# Changing a nanobody at its interface with a DipZ domain

The target is a DipZ thioredoxin-like C-terminal domain-containing protein from Corynebacterium.

Target sequence: MRRFSLEGRWRLAEQSITPVDKPGVVHLNYTAARVQLVASGRGTVTVTHPDGKREVHHVSSDGTLDLVRASKSRSEVIDIEVSKGLTIYSLTFG

Starting nanobody, numbered sequentially along the chain: QVQLVESGGGLAQAGGSLRLSCAASGRTFSIKITAWFRQPPGKEREFVAAGLWNFGATYYADSVKGRFTISRDNAKNTVYLQMNSLKPEDTAVYYCAAAREGYIDDPEDYDYWGQGTQVTVSS

Folding the sequences together gives this model.
């Protein structure tokens, strides 16, 4: 089972969480080839890898973002920074 | 209607460990978040940790990160707080709380509360 931890201030709704005062950070330790985020609203999602590399994803409509897309399953700890007001529903793994 | 009962409090020495339990009963299907709060002597109640069970996510106050772990046994409707590397400043009454929604770290957003269990950490 995958678990992630949160930093920042978040509001929980029935199906989602939203960072409210400033960007929120999701700390994720995963083993998979793909990581996808289901989100709604407008803003950015920034992934920071252990080597410091950053990837910025712009969200302009409801949908799924590919945060990690690798040819093989790998284990990694990443930080996912979610801009204020952007609502996330789930992470999915492939 | 949900009832929460804490257990597992007591006396510990600095550097020691305790495990708190929060058993839930009643209409537990409505609970989306379970949290631990604590009230140190002479201070206001403060957030410790929360589990967002639908998402598989956990959230910790900075003061307990790396030392405390929140978890759930789904079969028993019981949430645990494993407290390691205890410090005298962890001395408090610990409360279990539950909610359907709200700010994760705001005690006013929690609908159900246990009666609390005392944790005392001596040097």
């Amino acid at each position: 089972m995958r678990r992630f931890s949160l930093e920042g201030r978040w509001r929980l709704a029935e199906q989602s969480i939203t960072p409210v005062d400033k960007p929120g950070v999701v700390h994720l330790n995963y083993t998979a080839a793909r990581v996808q985020l289901v989100a709604s609203g407008r803003g950015t999602v920034t992934v920071t890898h252990p080597d410091g590399k950053r990837e910025v994803h712009h969200v302009s409509s409801d949908g799924t973002l590919d945060l990690v897309r690798a040819s093989k399953s790998r284990s990694e700890v990443i930080d996912i920074e979610v801009s204020k007001g952007l609502t996330i529903y789930s992470l999915t793994f492939g | 209607q949900v009832q929460l009962v804490e257990s597992g409090g007591g006396l510990a020495q600095a550097g020691g460990s305790l495990r708190l339990s929060c058993a839930a009963s009643g209409r537990t299907f409505s609970i989306k978040i379970t949290a631990w709060f604590r009230q140190p002597p002479g201070k206001e109640r403060e957030f410790v940790a929360a589990g967002l069970w639908n998402f598989g996510a956990t959230y910790y106050a900075d003061s307990v990160k790396g030392r405390f772990t929140i978890s759930r046994d789904n079969a028993k409707n019981t949430v645990y707080l494993q407290m390691n590397s205890l410090k005298p400043e962890d001395t408090a009454v610990y409360y279990c709380a539950a909610a359907r929604e709200g700010y994760i770290d705001d005690p006013e957003d929690y609908d159900y509360w246990g009666q609390g269990t005392q944790v005392t950490v001596s040097s």

Every structure and binding outcome described here comes from prediction, and none has been measured.

## The CDR2 and CDR3 loops

Q: In the nanobody's CDR2, F55 rests against target F4, S16, I17 and Y89. What does F55->G do?

A: It is predicted to weaken binding relative to the starting design, and the mutant cannot be placed on the target with confidence. Glycine has no side chain, so it probably leaves a largely hydrophobic patch uncovered.

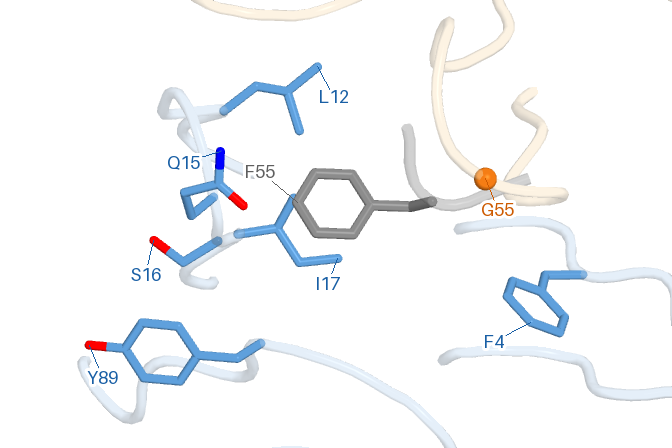
F55->G near target F4, I17 and Y89, with the old side chain gray, the new one orange and target residues blue. In every panel, a dashed line is a polar contact in that particular model; the text counts only contacts that most of the models share.

Q: G102, in CDR3, makes a backbone hydrogen bond with the backbone of target L12. How does G102->D fare?

A: The predicted effect is negative, and no reliable model of the complex emerges. Backbones must come close to pair, and glycine may supply the room or flexibility this takes. The starting design stands.

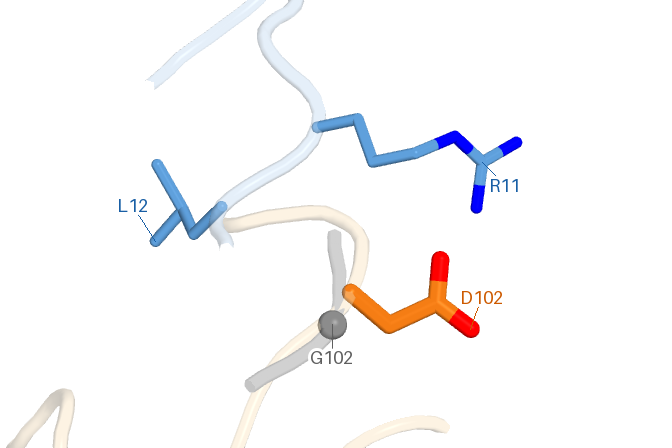
G102->D beside target R11 and L12.

Q: CDR2's N54 only grazes target E14. What follows from N54->H?

A: The change is predicted to be tolerated, without gain, and is not kept. Histidine brushes target Q15 instead, while nanobody L52 loses its contact with target L12. With either side chain, position 54 seems peripheral.

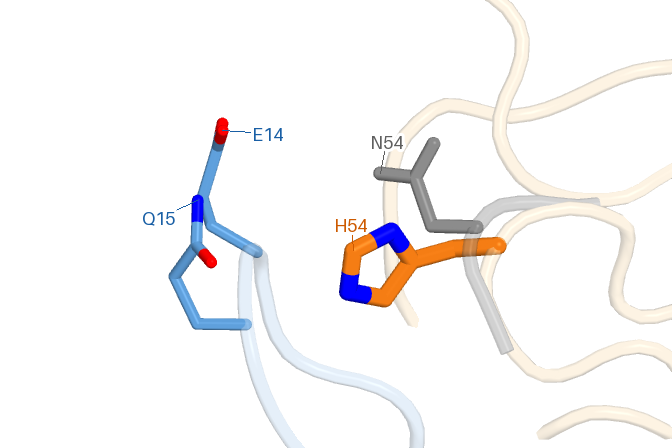
N54->H with target E14 and Q15.

## Around target L12 and A13

Q: I33, in CDR1, lies against target L12. What happens with I33->M?

A: This is predicted to strengthen binding, and the mutant becomes the best design so far. Methionine touches the same leucine, so the contacts alone do not explain the gain. Its longer, unbranched side chain may settle against it more comfortably.

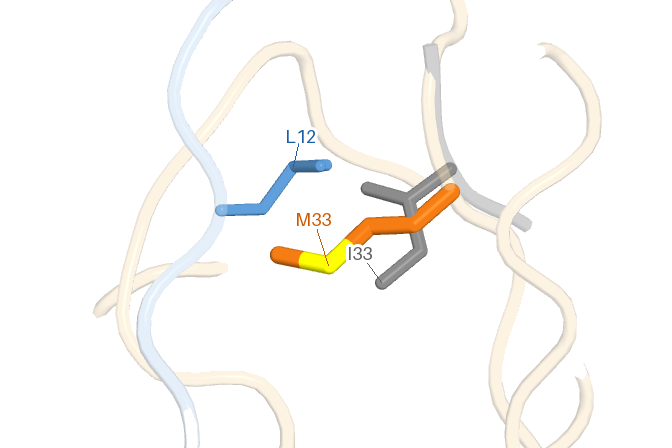
I33->M next to target L12.

Q: With M33 in place, L52 in CDR2 also meets target L12. Does L52->I make a difference?

A: The calculation is essentially indifferent, so leucine stays. Isoleucine maintains the contact with target L12. The two side chains match in size and hydrophobicity, and the position of the branch apparently matters little.

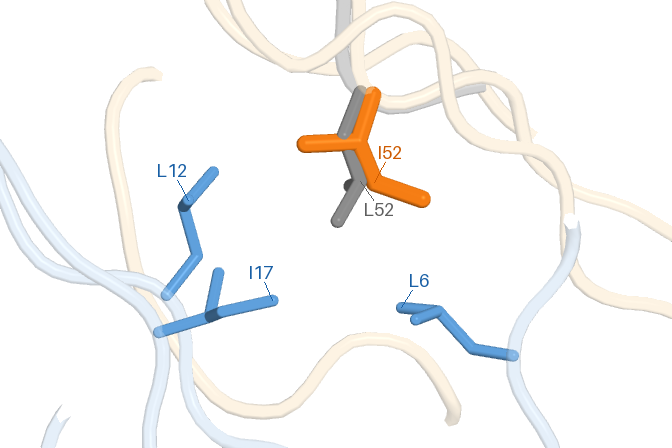
L52->I among target L6, L12 and I17.

Q: CDR3's E101 makes only glancing contact with target L12 and A13. What comes of E101->D?

A: Predicted binding is about the same, and the change is set aside. Aspartate sits more firmly against target A13 and keeps the negative charge. A closer contact need not bring a better outcome.

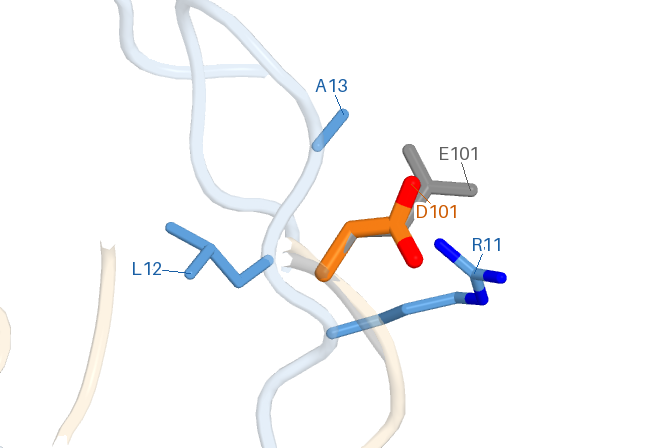
E101->D near target R11, L12 and A13.

## The target's strands and the side chains between them

Q: In the best design so far, nanobody F55 touches target L12, Q15, S16, I17 and Y89. What is the effect of F55->Q?

A: It is expected to hurt, and the mutant's position on the target becomes uncertain. Glutamine restores much of the bulk that glycine lacked, but it is polar and flexible. Together, these mutants suggest that the site needs a broad nonpolar surface.

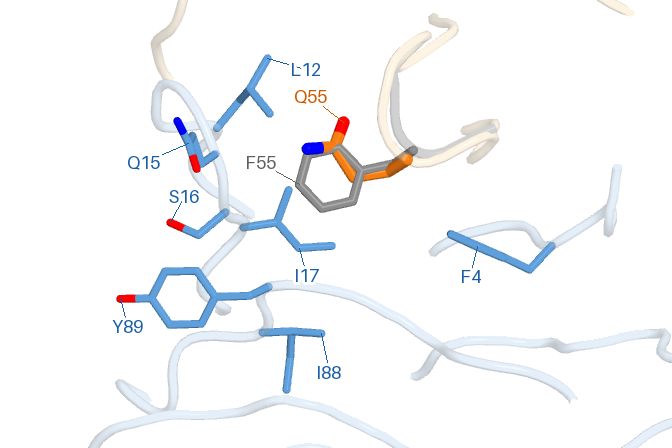
F55->Q with target F4, L12, I17 and Y89.

Q: Back in CDR3, G102 still pairs its backbone with target L12. How does the neutral change G102->Q compare?

A: The calculation strongly disfavors it and finds no dependable binding arrangement. Since both an acidic and an uncharged replacement lose ground, charge is unlikely to be the whole explanation. Having a side chain here at all may be the difficulty.

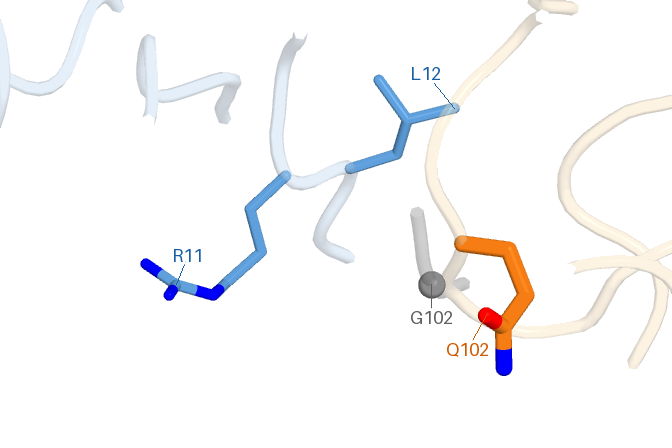
G102->Q alongside target R11 and L12.

Q: A57, in CDR2, nestles against target F4 and L6. What does A57->L bring?

A: It is predicted to be very damaging, leaving no trustworthy model of the complex. Leucine suits these neighbors chemically, so size is the likelier problem. The next nanobody residue, T58, hydrogen-bonds to the backbones of the same target residues, and extra bulk could force the chains apart.

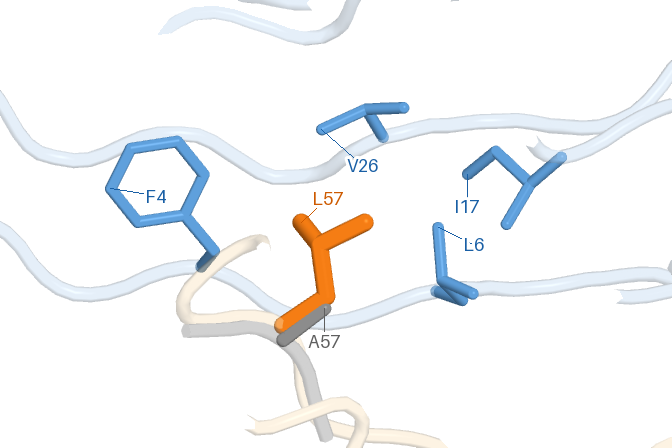
A57->L facing target F4, L6, I17 and V26.

Q: Nanobody F55 remains against target L12, Q15, S16, I17 and Y89. What about F55->W?

A: Tryptophan is predicted to be tolerated but no better, so phenylalanine stays. The larger ring keeps target S16, I17 and Y89, trading L12 and Q15 for F4, I88 and S90. Set beside glycine and glutamine, this suggests that an aromatic ring suits the site, with some latitude in size.

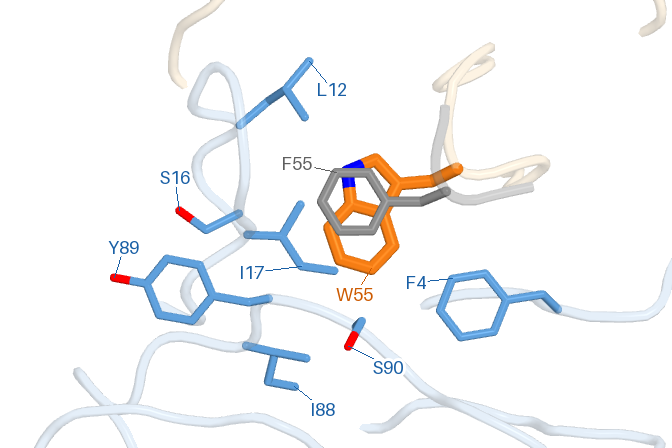
F55->W among target F4, I17, I88 and Y89.

Q: CDR3's I104 both pairs its backbone with target W10 and leans against that residue. What is the result of I104->T?

A: The predicted effect is strongly negative, and the complex can no longer be modelled with confidence. Threonine is branched like isoleucine and could in principle make the same backbone bond, but it is smaller and carries a hydroxyl. The loss probably reflects poorer hydrophobic packing beside the tryptophan.

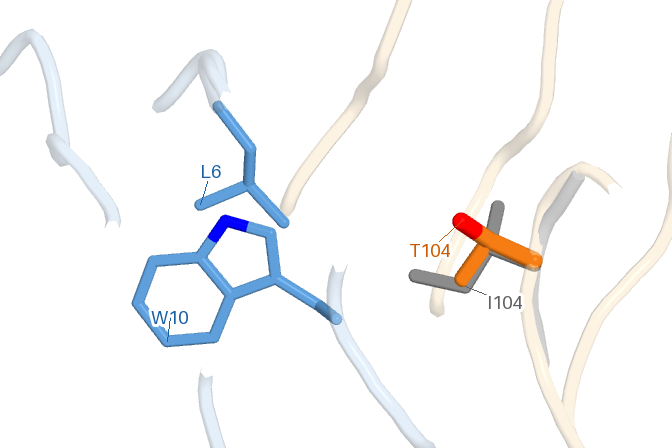
I104->T near target L6 and W10.

Q: Its neighbor in CDR3, Y103, lies across target R9, R11 and V20. How does Y103->T turn out?

A: This change is favored by the calculation and joins M33 in the best design so far. Threonine touches only target R9, so the gain does not come from added contact. Threonine's branched side chain favors an extended backbone, which may help the flanking G102 and I104 pair with the target strand.

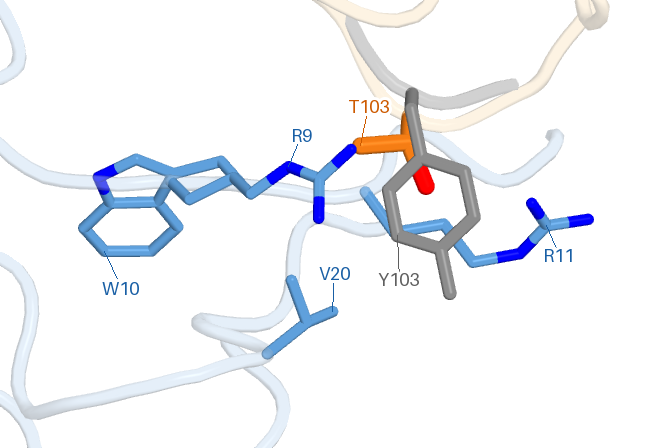
Y103->T with target R9, R11 and V20.

## CDR2, CDR3 and the target's N-terminal stretch

Q: In the design carrying M33 and T103, nanobody L52 sits against target L12. What does L52->F do?

A: It is predicted to weaken binding greatly. The ring keeps target L12 and reaches I17, but nanobody I104 loses its packing against target W10. Isoleucine was tolerated at 52, so the added bulk probably disturbs the fit nearby.

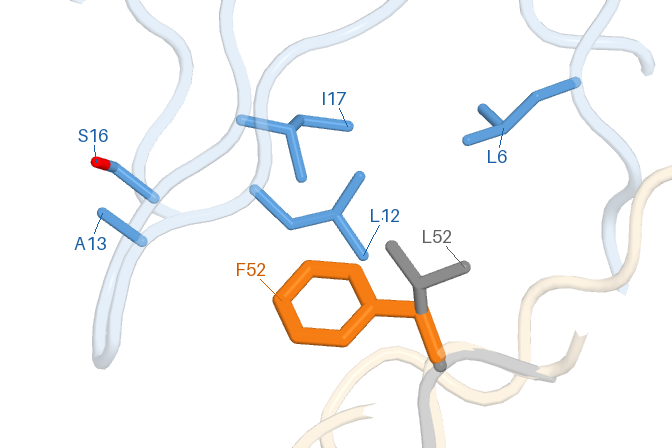
L52->F beside target L6, L12 and I17.

Q: T58, in CDR2, forms backbone hydrogen bonds with target F4 and L6. What happens with T58->V?

A: The predicted effect is neutral, and threonine is retained. Valine preserves the backbone pairing and adds contact with target S5. Both residues are branched and suit a strand, so the hydroxyl appears dispensable.

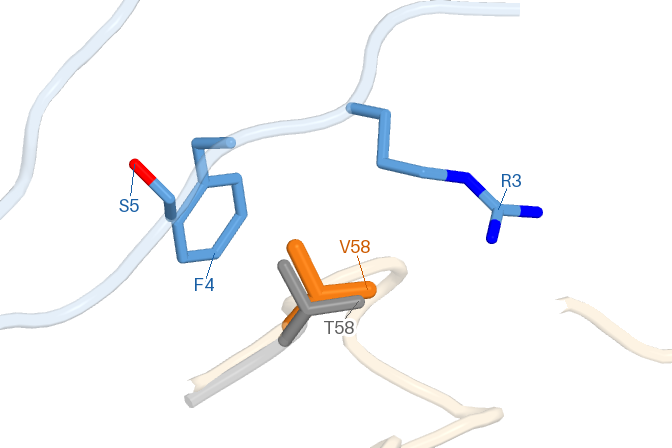
T58->V along target R3, F4 and S5.

Q: Return to nanobody L52 and its contact with target L12. How does L52->Y fare?

A: Tyrosine is expected to hurt badly, and the calculation cannot settle on a bound structure. Both aromatic replacements are thus costly where isoleucine is not. The space probably fits a leucine-sized group, and tyrosine may also have to bury a hydroxyl.

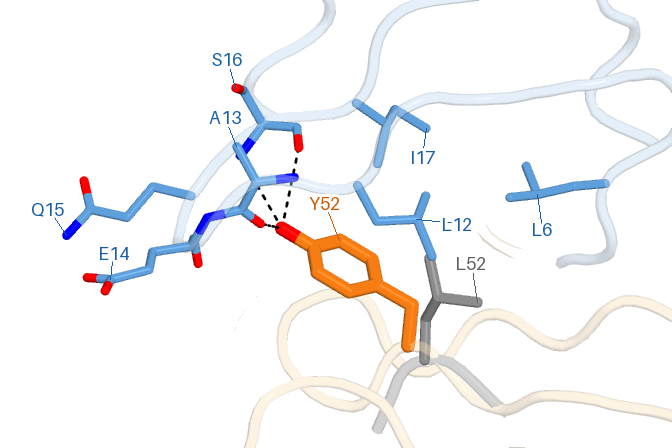
L52->Y with target L6, L12, S16 and I17.

Q: Nanobody G102 keeps its backbone bond to target L12, now with T103 next door and M33 in CDR1. What does G102->D do in this setting?

A: It is predicted to be severely damaging, again with no credible placement on the target. The changes carried forward have evidently not made aspartate acceptable, which supports the idea that this position needs glycine's small size or flexibility.

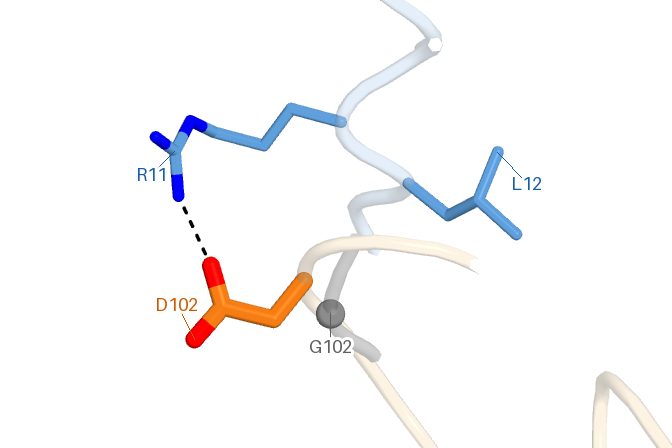
G102->D near target R11 and L12.

Q: CDR2's Y59 lies against target L6 and G8 and hydrogen-bonds to the backbone of G8. What follows from Y59->L?

A: The change is predicted to be highly advantageous, giving a new best design so far. Leucine contacts target L6 and E7 and gives up the hydrogen bond. A compact aliphatic group may fit against target L6 better than the ring does, though the contacts do not account for so large a gain.

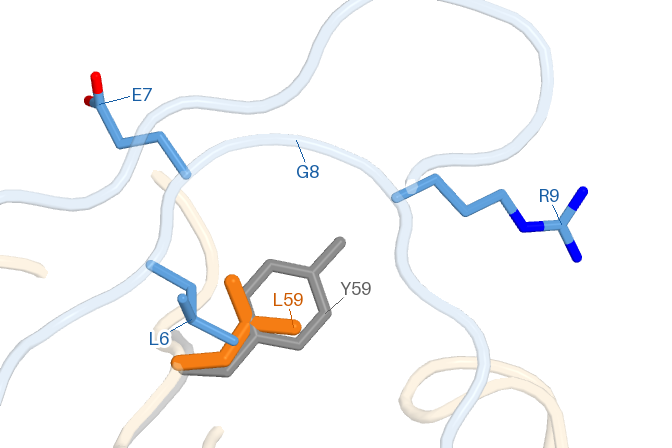
Y59->L beside target L6, E7 and G8.

Q: With L59 beside it, nanobody T58 still pairs with the backbones of target F4 and L6. How does T58->V compare here?

A: It is predicted to be tolerated, with no real advantage, and is not kept. As before, valine holds the backbone bonds and touches target S5. The agreement across both settings suggests that this position contributes mainly through its backbone.

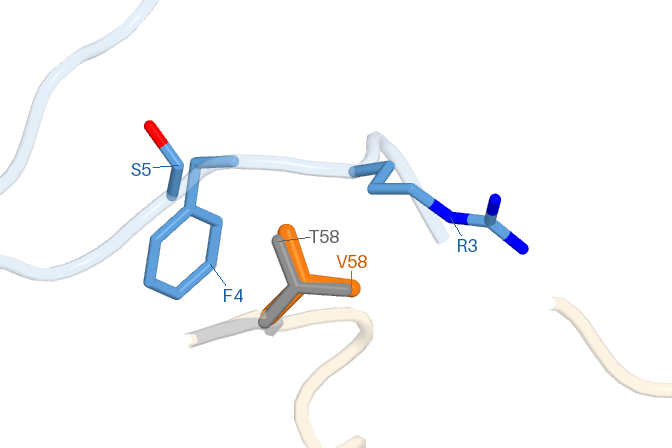
T58->V with target R3, F4 and S5.

## The whole interface

The best design overall carries I33->M/Y59->L/Y103->T. It is predicted to bind much more strongly than the starting nanobody, and its interface is modelled with confidence.

Final sequence: QVQLVESGGGLAQAGGSLRLSCAASGRTFSIKMTAWFRQPPGKEREFVAAGLWNFGATLYADSVKGRFTISRDNAKNTVYLQMNSLKPEDTAVYYCAAAREGTIDDPEDYDYWGQGTQVTVSS

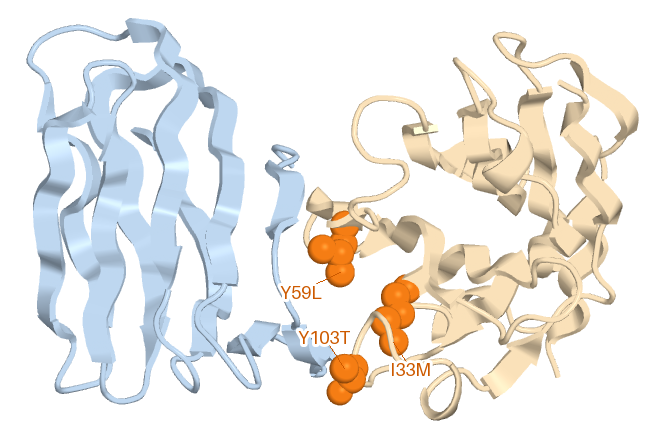
The final complex, with the target pale blue, the nanobody pale orange and the side chains that differ from the start as orange spheres.

What does this target want from a binder? The predictions favor backbone pairing along its N-terminal stretch: nanobody G56 with target F4, T58 with target F4 and L6, G102 with target L12, and I104 with target W10. Around these bonds they favor glycine at 102, a small residue at 57 and hydrophobic isoleucine at 104. Threonine and valine serve about equally at 58.

The modelled packing centers on target F4, L6, W10, L12 and I17. It is best served by methionine at nanobody position 33, leucine or isoleucine at 52, an aromatic ring at 55 and leucine at 59, with threonine preferred to tyrosine at 103. Salt bridges join nanobody K65 to target E7, D105 to target R9 and D109 to target R11, although no mutant tests their worth.

The calculations argue against aromatic bulk at 52, leucine at 57, aspartate or glutamine at 102, and giving up the nonpolar side chains at 55 and 104. They favor side chains sized to their space, which seem to matter more than reaching additional target residues.